Engineer: An arginine on a helix marks the site on our target, a carboxypeptidase regulatory-like domain-containing protein from a Flavobacteriales bacterium.

The target sequence is: MIRWGGLIALLGWALFPMAAHGFHIHLHGIVTEHFSGDAIKGVQVRLVKDSVDRETVITGNNGKYELYLERGYDYQIWFHRADLVTKHVNIDARKVPLFPDVPFYDMDLQMTMFTWIDGFDLELYMLPVARAEYKQSVRNLSWDVDYTKGFQARSQRLMVHYERELAVRQRRTSGKATTGQRTRRKREAKF

The starting minibinder, 94 residues long, is: SEEQEELLETAFEILDAAKEGNEDNDEVMAALEDLMAAAIEALEEASAASEGETEDQLWFIALTMILFGIRKAIHRGITPESKRELRRQLEALR

The two are predicted to dock like this:
């Protein structure tokens, strides 16, 4: 039993942890453009486990991604594409209990992203846009709603100023173009 | 205020005029963009008049967020369900 029971049978443990230790957390979601709601392809979703990069997945045409996390670690999930403002979240799985051994914790994280513009101050997004931890009271991983509400209040003010700055820049470069023209569907309205 | 009432009434009119499904809403979108610009200008004027956050500033921010939501819903294909939800959000500002 090289145990492995002594925690020292390291090769055996390395071969089995993917199946036997398993991934206990299924993180999934969709990345969409904040203003249009369109799915965003090509977003790097980078999994950072205890400050060490472990995996990167890329969103496809539908904007969807999924990651599998182990319990017992502190995670950051970074959403990056060169033309977009980078965002991240924190998932603290260190307090997920060993007992009872739940097969999966399912976490849905929908991320909105928007185009980076030069000279606009986006320091707010150095902070995680959401965070989660295990809460014994509900026996589950939970997003911190109060944190998210506080962040959203700050981000709403920033989004108003961002929309104005984008509109100003559009007028200076074109005099005719509007921000929404690039993705409009054709419909007739009488209004 | 009178300005807030006018902006809000215009927002209701725009939402009601939005055609459901894949209908063309170019005129509605143009009106919505004009309304968003007016709401943002009102926020800027309110902000210039006071160094602190005021209820008027918060009101204009809330309206602007709802207008962003209407634009997104129209872009995605507005439905009776999304219209009802967006109308509920506008009513909450009244």
């Amino acid at each position: 039993m090289i145990r492995w029971g002594g925690l020292i049978a390291l090769l055996g443990w390395a071969l089995f942890p993917m199946a036997a230790h398993g991934f206990h957390i299924h993180l999934h979601g969709i990345v969409t453009e904040h203003f249009s709601g369109d799915a965003i392809k090509g977003v790097q979703v980078r999994l950072v486990k205890d400050s060490v990069d472990r995996e990167t997945v890329i969103t496809g045409n539908n904007g969807k991604y999924e990651l599998y996390l182990e319990r017992g670690y502190d995670y950051q999930i970074w959403f990056h594409r060169a033309d977009l403002v980078t965002k991240h979240v924190n998932i603290d799985a260190r307090k997920v209990p060993l007992f009872p051994d739940v097969p999966f914790y399912d976490m849905d994280l929908q991320m909105t992203m928007f185009t980076w513009i030069d000279g606009f101050d986006l320091e707010l997004y150095m902070l995680p846009v959401a965070r989660a931890e295990y809460k014994q009271s509900v026996r589950n991983l939970s997003w911190d709603v109060d944190y998210t509400k506080g962040f959203q209040a700050r981000s709403q003010r920033l989004m108003v100023h961002y929309e104005r700055e984008l509109a100003v820049r559009q007028r200076r470069t074109s005099g005719k173009a509007t921000t929404g023209q690039r993705t409009r569907r054709k419909r007739e309205a009488k209004f | 205020s009178e300005e807030q009432e006018e902006l809000l009434e215009t927002a209701f009119e725009i939402l009601d005029a939005a055609k459901e499904g894949n209908e063309d809403n170019d005129e509605v979108m143009a009106a919505l963009e004009d309304l968003m610009a007016a709401a943002i200008e009102a926020l800027e004027e309110a902000s210039a008049a006071s160094e602190g956050e005021t209820e008027d500033q918060l009101w204009f921010i809330a309206l602007t967020m709802i207008l962003f939501g209407i634009r997104k819903a129209i872009h995605r294909g507005i439905t009776p369900e999304s219209k009802r939800e967006l109308r509920r959000q506008l009513e909450a500002l009244r």

Analyst: That arginine is Arg157. The binder's second and third helices lie against the target helix carrying it, and the third also reaches the target's loop from His34 to Asp38. No binder here is made or tested; structures and outcomes alike are computed.

Engineer: Give me a call on glutamine in place of the binder's Met29 and leucine in place of Met65: keep, cut, or indifferent?

Analyst: Cut; predicted binding worsens sharply. Met29, on helix 2, has no steady target contact, while Met65, on helix 3, rests against target Gln156. The candidate has no reliable placement, and neither swap can be singled out.

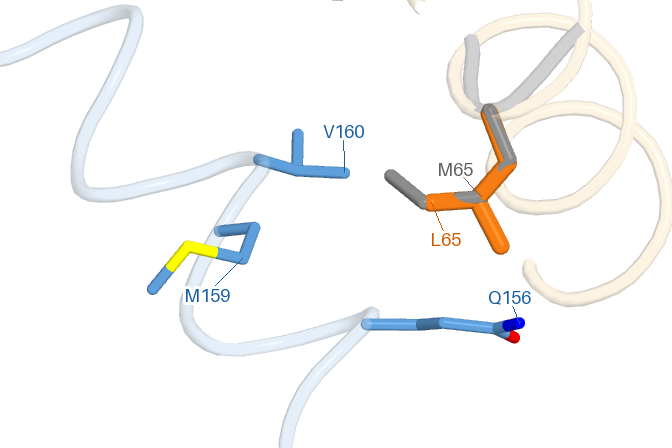
Leucine (orange) in place of Met65 (gray), overlaid on the earlier pose, with target Gln156, Met159 and Val160 in blue. Only one of the repeated predictions is pictured each time, with dashes for its possible hydrogen bonds; some don't hold up in repeat predictions, and the text doesn't count them.

Engineer: True or false: arginine in place of His75 would boost affinity.

Analyst: False; predicted affinity falls steeply. His75, on helix 3, nestles against target Ser36 and Asp38 and hydrogen-bonds to the latter. With arginine, no convincing complex emerges. The loop may suit a compact ring better than a long, charged chain.

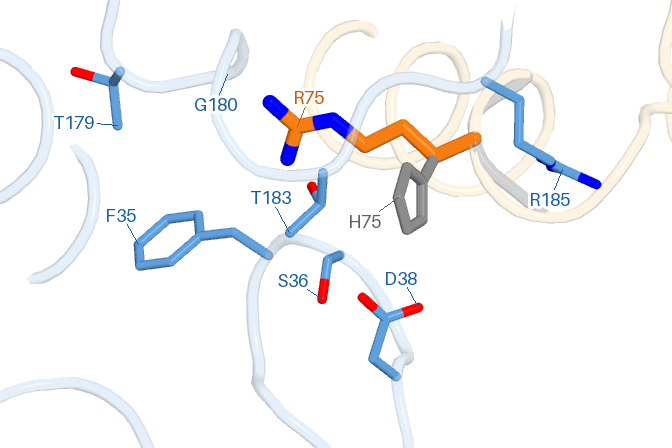
Arginine in place of His75, overlaid on the earlier pose, with target Phe35, Ser36 and Asp38.

Engineer: Say whether phenylalanine in place of Leu43, with tyrosine in place of His75, hurts or helps.

Analyst: It hurts predicted binding badly. Leu43, on helix 2, touches target Val160, and His75 holds the target loop. The candidate's placement is uncertain, so each swap's share is unknown.

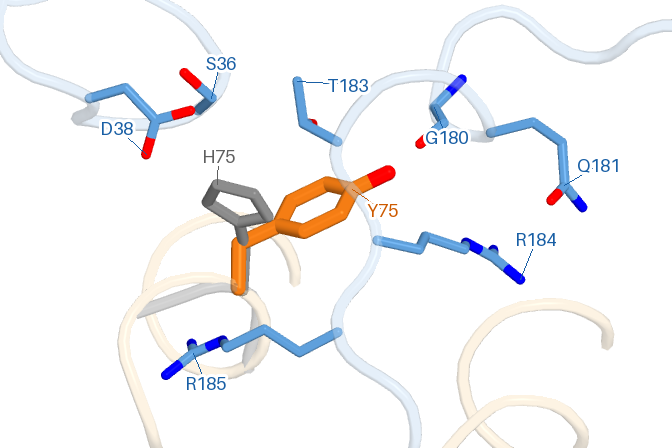
Tyrosine in place of His75, overlaid on the earlier pose, with target Ser36 and Asp38.

Engineer: Is binding preserved, improved, or reduced with aspartate in place of Glu41?

Analyst: Improved, as modelled, making this the running best. Neither acid at this helix 2 position holds the target steadily. The binder shifts and its Glu13 leaves target Phe191, which doesn't explain the gain.

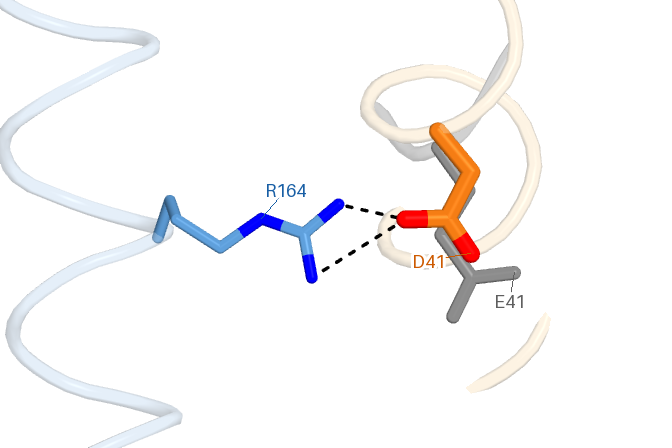
Aspartate in place of Glu41, with target Arg164.

Engineer: Evaluate phenylalanine in place of Leu43 with aspartate in place of Leu58: better binder, worse, or equivalent?

Analyst: A far better binder by prediction, and both swaps carry forward. Where Leu43 meets only target Val160, the ring also covers Arg157 and His161. On helix 3, Leu58 merely grazes target Arg157, whereas aspartate forms a salt bridge with it. The binder shifts, bringing its Ile61 against Val160. Broader packing and charge pairing may both contribute.

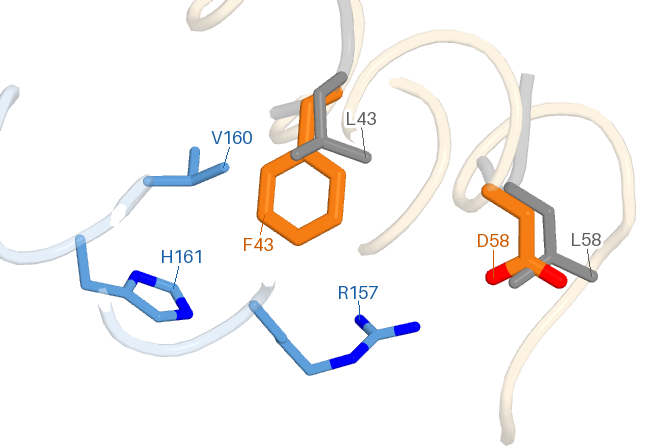
Phenylalanine in place of Leu43 and aspartate in place of Leu58, with target Arg157, Val160 and His161.

Engineer: Does valine in place of Asn22, with lysine in place of Glu33, make a weaker binder?

Analyst: Yes, it is predicted to be weaker. Neither loop position 22 nor helix 2 position 33 steadily touches the target, in the running best or this candidate, so the effect seems indirect. Binder Ile40, Ile61 and Lys72 lose target Arg164, Val160 and Phe35 respectively, although binder Thr64 and Phe68 pick up target Gln156.

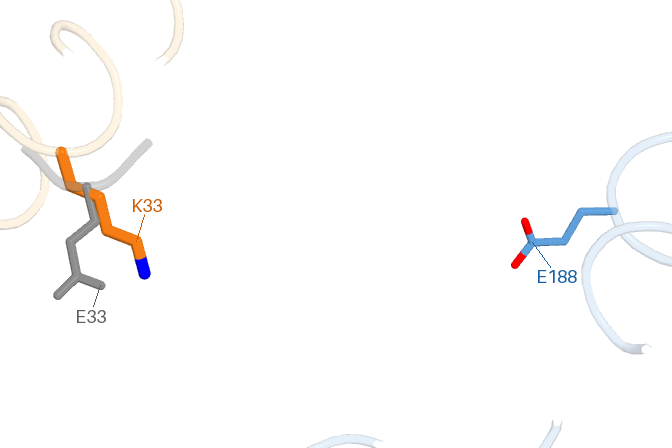
Lysine in place of Glu33, with target Glu188.

Engineer: Keep, cut, or indifferent: aspartate in place of Glu23 and tyrosine in place of His75?

Analyst: Cut; computed binding is much worse. Loop position 23 has no steady partner either way. Tyrosine still touches target Ser36 and hydrogen-bonds to Asp38, but no longer packs against that aspartate. Binder Arg76 gains a hydrogen bond to Ser36's backbone, while binder Phe68 loses target Phe35 and Met159. The larger ring may unsettle helix 3, though it isn't changed alone.

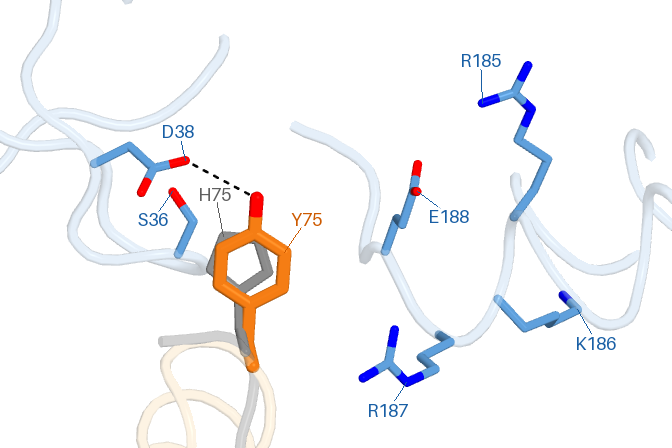
Tyrosine in place of His75, with target Ser36, Asp38 and Arg187.

Engineer: True or false: alanine in place of Met65, with lysine in place of His75, would raise affinity.

Analyst: False; expected affinity drops a long way. Alanine still touches target Gln156, but lysine gives up histidine's hold on the loop. As the pose shifts, binder Glu44 settles against target Arg164 and binder Ile61 leaves target Val160. Either swap could contribute.

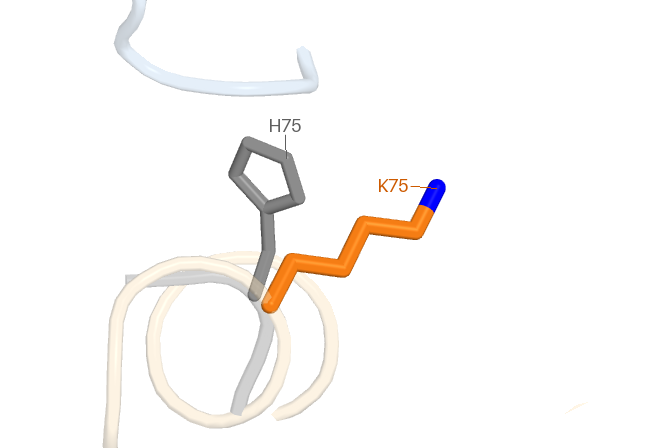
Lysine in place of His75, with the old binder overlaid on the new pose.

Engineer: Does lysine in place of His75, alone, hurt or help?

Analyst: It hurts severely in the prediction, even with Met65 intact. The contacts with target Ser36 and Asp38 vanish, and binder Phe68 loses target Met159. Positive charge is apparently no substitute for histidine's shape and hydrogen bonding.

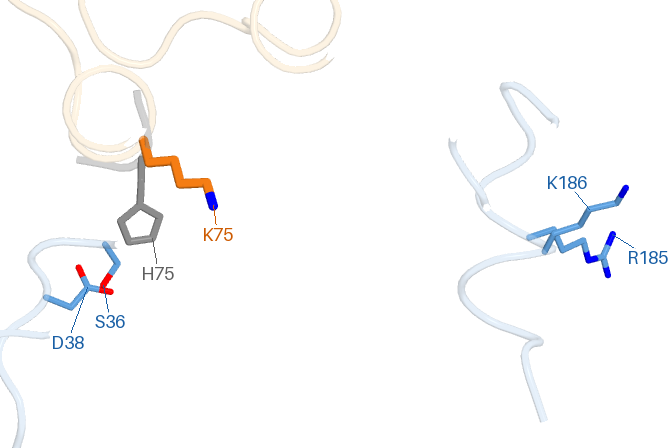
Lysine in place of His75, with target Ser36 and Asp38.

Engineer: Is binding preserved, improved, or reduced with asparagine in place of Ile40, glutamine in place of Asp41 and valine in place of His75?

Analyst: Greatly reduced, as computed, with no trustworthy pose. In the running best, Ile40 on helix 2 lies against target Val160, Glu163 and Arg164, and Asp41 now pairs with that arginine. Hydrophobic packing, a charge and histidine's hydrogen-bonding ring are all altered together, so blame can't be divided.

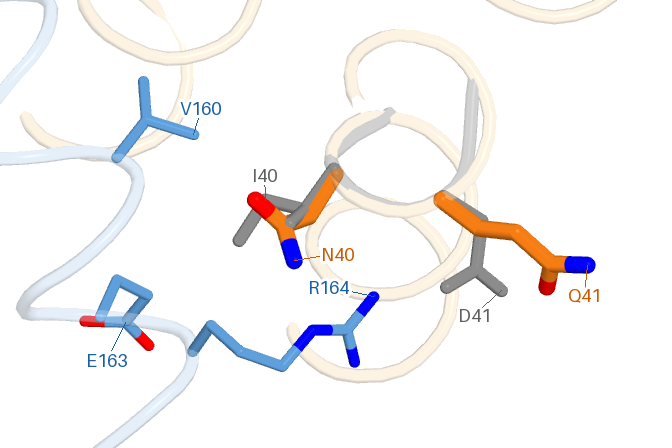
Asparagine in place of Ile40 and glutamine in place of Asp41, overlaid on the earlier pose, with target Val160, Glu163 and Arg164.

Engineer: Evaluate tryptophan in place of Ile40 with valine in place of Gln57: better, worse, or equivalent?

Analyst: A far worse binder by prediction, and one that can't be placed reliably. Tryptophan may be too bulky for Ile40's spot, and valine cannot make the hydrogen bond that Gln57, on helix 3, forms with target Arg157. Either could be responsible.

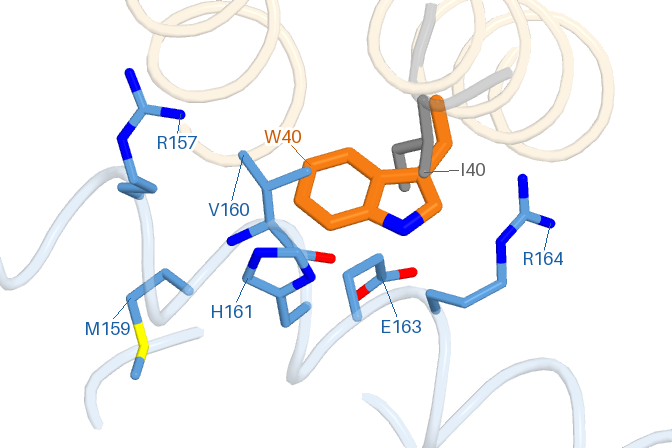
Tryptophan in place of Ile40, overlaid on the earlier pose, with target Val160, Glu163 and Arg164.

Engineer: I wonder whether aspartate in place of Glu53 weakens the binder.

Analyst: Not weaker, just about equivalent in predicted binding, so the running best stands. Glu53, in a binder loop, leans on target Arg157 and forms a salt bridge with it. The shorter aspartate makes no lasting contact, suggesting that this bridge is dispensable.

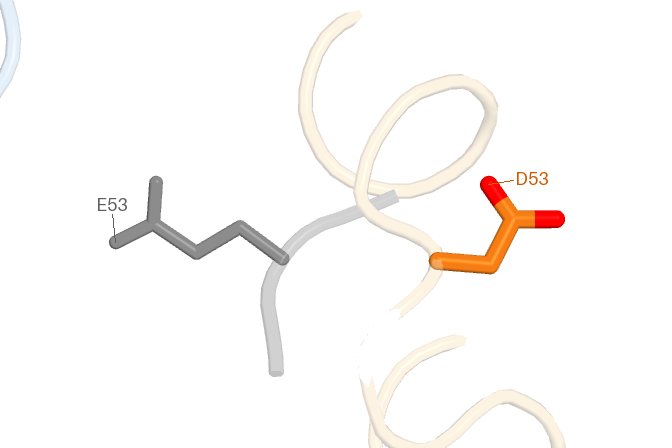
Aspartate in place of Glu53, with the old binder overlaid on the new pose.

Engineer: Give me a call on aspartate in place of Asn25, phenylalanine in place of Ile61 and alanine in place of Met65.

Analyst: Cut; modelled binding worsens greatly. Loop position 25 has no steady partner before or after. On helix 3, Ile61 covers target Gln156, Arg157 and Val160, and Met65 meets Gln156. The candidate sits elsewhere, its phenylalanine against target Arg46, Val48, Asp53 and Trp78, its alanine against Val48. Together the swaps may spoil the original fit.

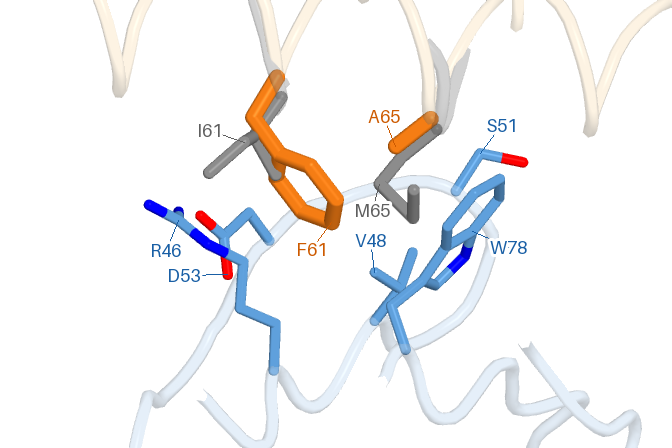
Phenylalanine in place of Ile61 and alanine in place of Met65, the old binder overlaid on the new pose, with target Arg46, Val48, Asp53 and Trp78.

Engineer: True or false: serine in place of Asn22, aspartate in place of Ala37 and glutamate in place of Ser47 would boost affinity.

Analyst: True, predicted affinity rises, and all three join the running best. On helix 2, Ala37 and Ser47 only brush target Arg164 and Arg157 respectively. In a shifted pose, the new acids form salt bridges with those arginines, and Glu47 also hydrogen-bonds to target His161. Position 22 stays unengaged. Charge pairing plausibly explains the gain, though no swap is isolated.

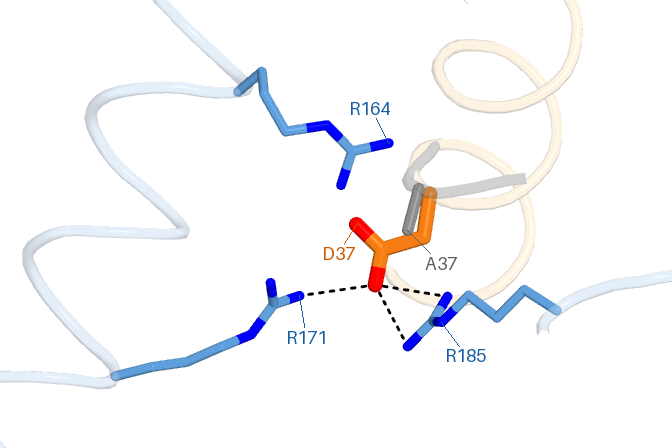
Aspartate in place of Ala37, with target Arg164, Arg171 and Arg185.

Engineer: Say whether aspartate in place of Glu45 hurts or helps.

Analyst: Neither; computed binding is about level, and Glu45 stays. The pose shifts, but this helix 2 position keeps its charge and has no steady target partner either way.

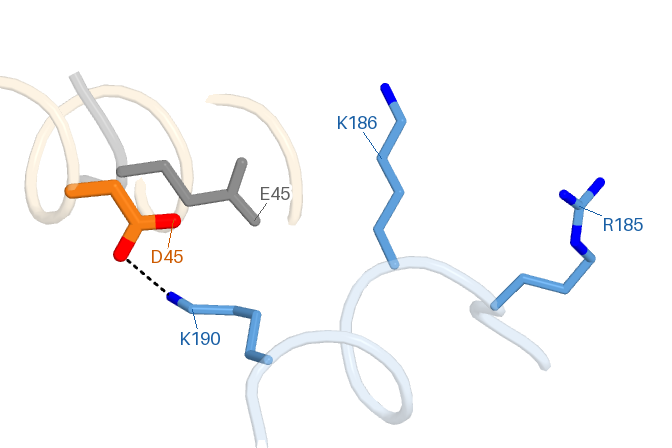
Aspartate in place of Glu45, with target Arg185, Lys186 and Lys190.

Engineer: Is binding preserved, improved, or reduced with arginine in place of Glu53?

Analyst: Sharply reduced in the prediction, with no dependable pose. Since aspartate loses the bridge to target Arg157 harmlessly, the likelier trouble is a bulky positive side chain facing that arginine.

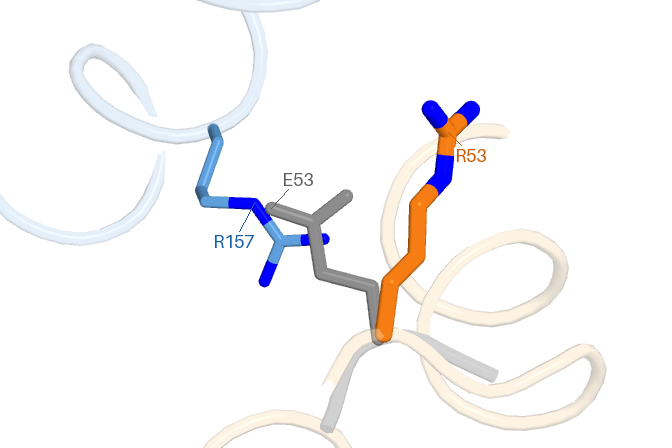
Arginine in place of Glu53, with target Arg157.

Engineer: Which design is best overall?

Analyst: The one carrying Ser22, Asp37, Asp41, Phe43, Glu47 and Asp58. Its interface is confidently modelled, and its predicted binding is far better than the start's.

Its sequence is: SEEQEELLETAFEILDAAKEGSEDNDEVMAALEDLMDAAIDAFEEAEAASEGETEDQDWFIALTMILFGIRKAIHRGITPESKRELRRQLEALR

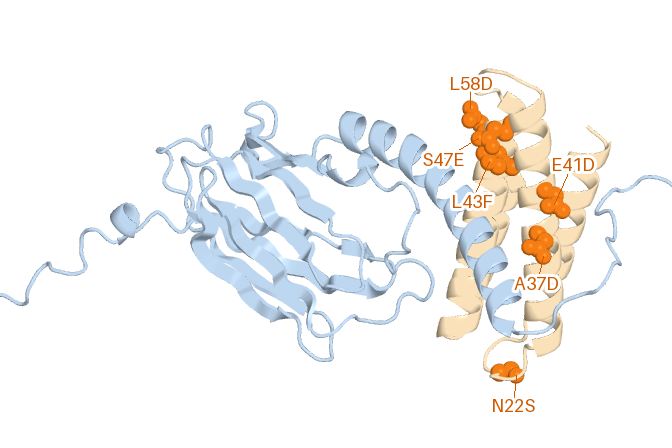
The final complex, target pale blue and binder pale orange, with side chains that differ from the start as orange spheres.

Engineer: What does this target want from a binder?

Analyst: The predictions favor acids around its arginines: binder Asp37, Asp41 and Glu44 for target Arg164, and binder Glu47, Glu53 and Asp58, alongside hydrogen-bonding Gln57, for target Arg157. They also favor hydrophobic packing along that helix, around target Val160, from binder Ile40, Phe43, Ile61, Met65 and Phe68. Binder Arg71 pairs with target Glu163, while binder Lys72, His75 and Arg76 hold the target loop.

They favor keeping histidine at 75: arginine and lysine each do badly alone, as do the combinations containing tyrosine or valine. They disfavor arginine at 53 and, less certainly because those swaps come in groups, polar or bulky residues at 40, a ring at 61 and replacing Met65.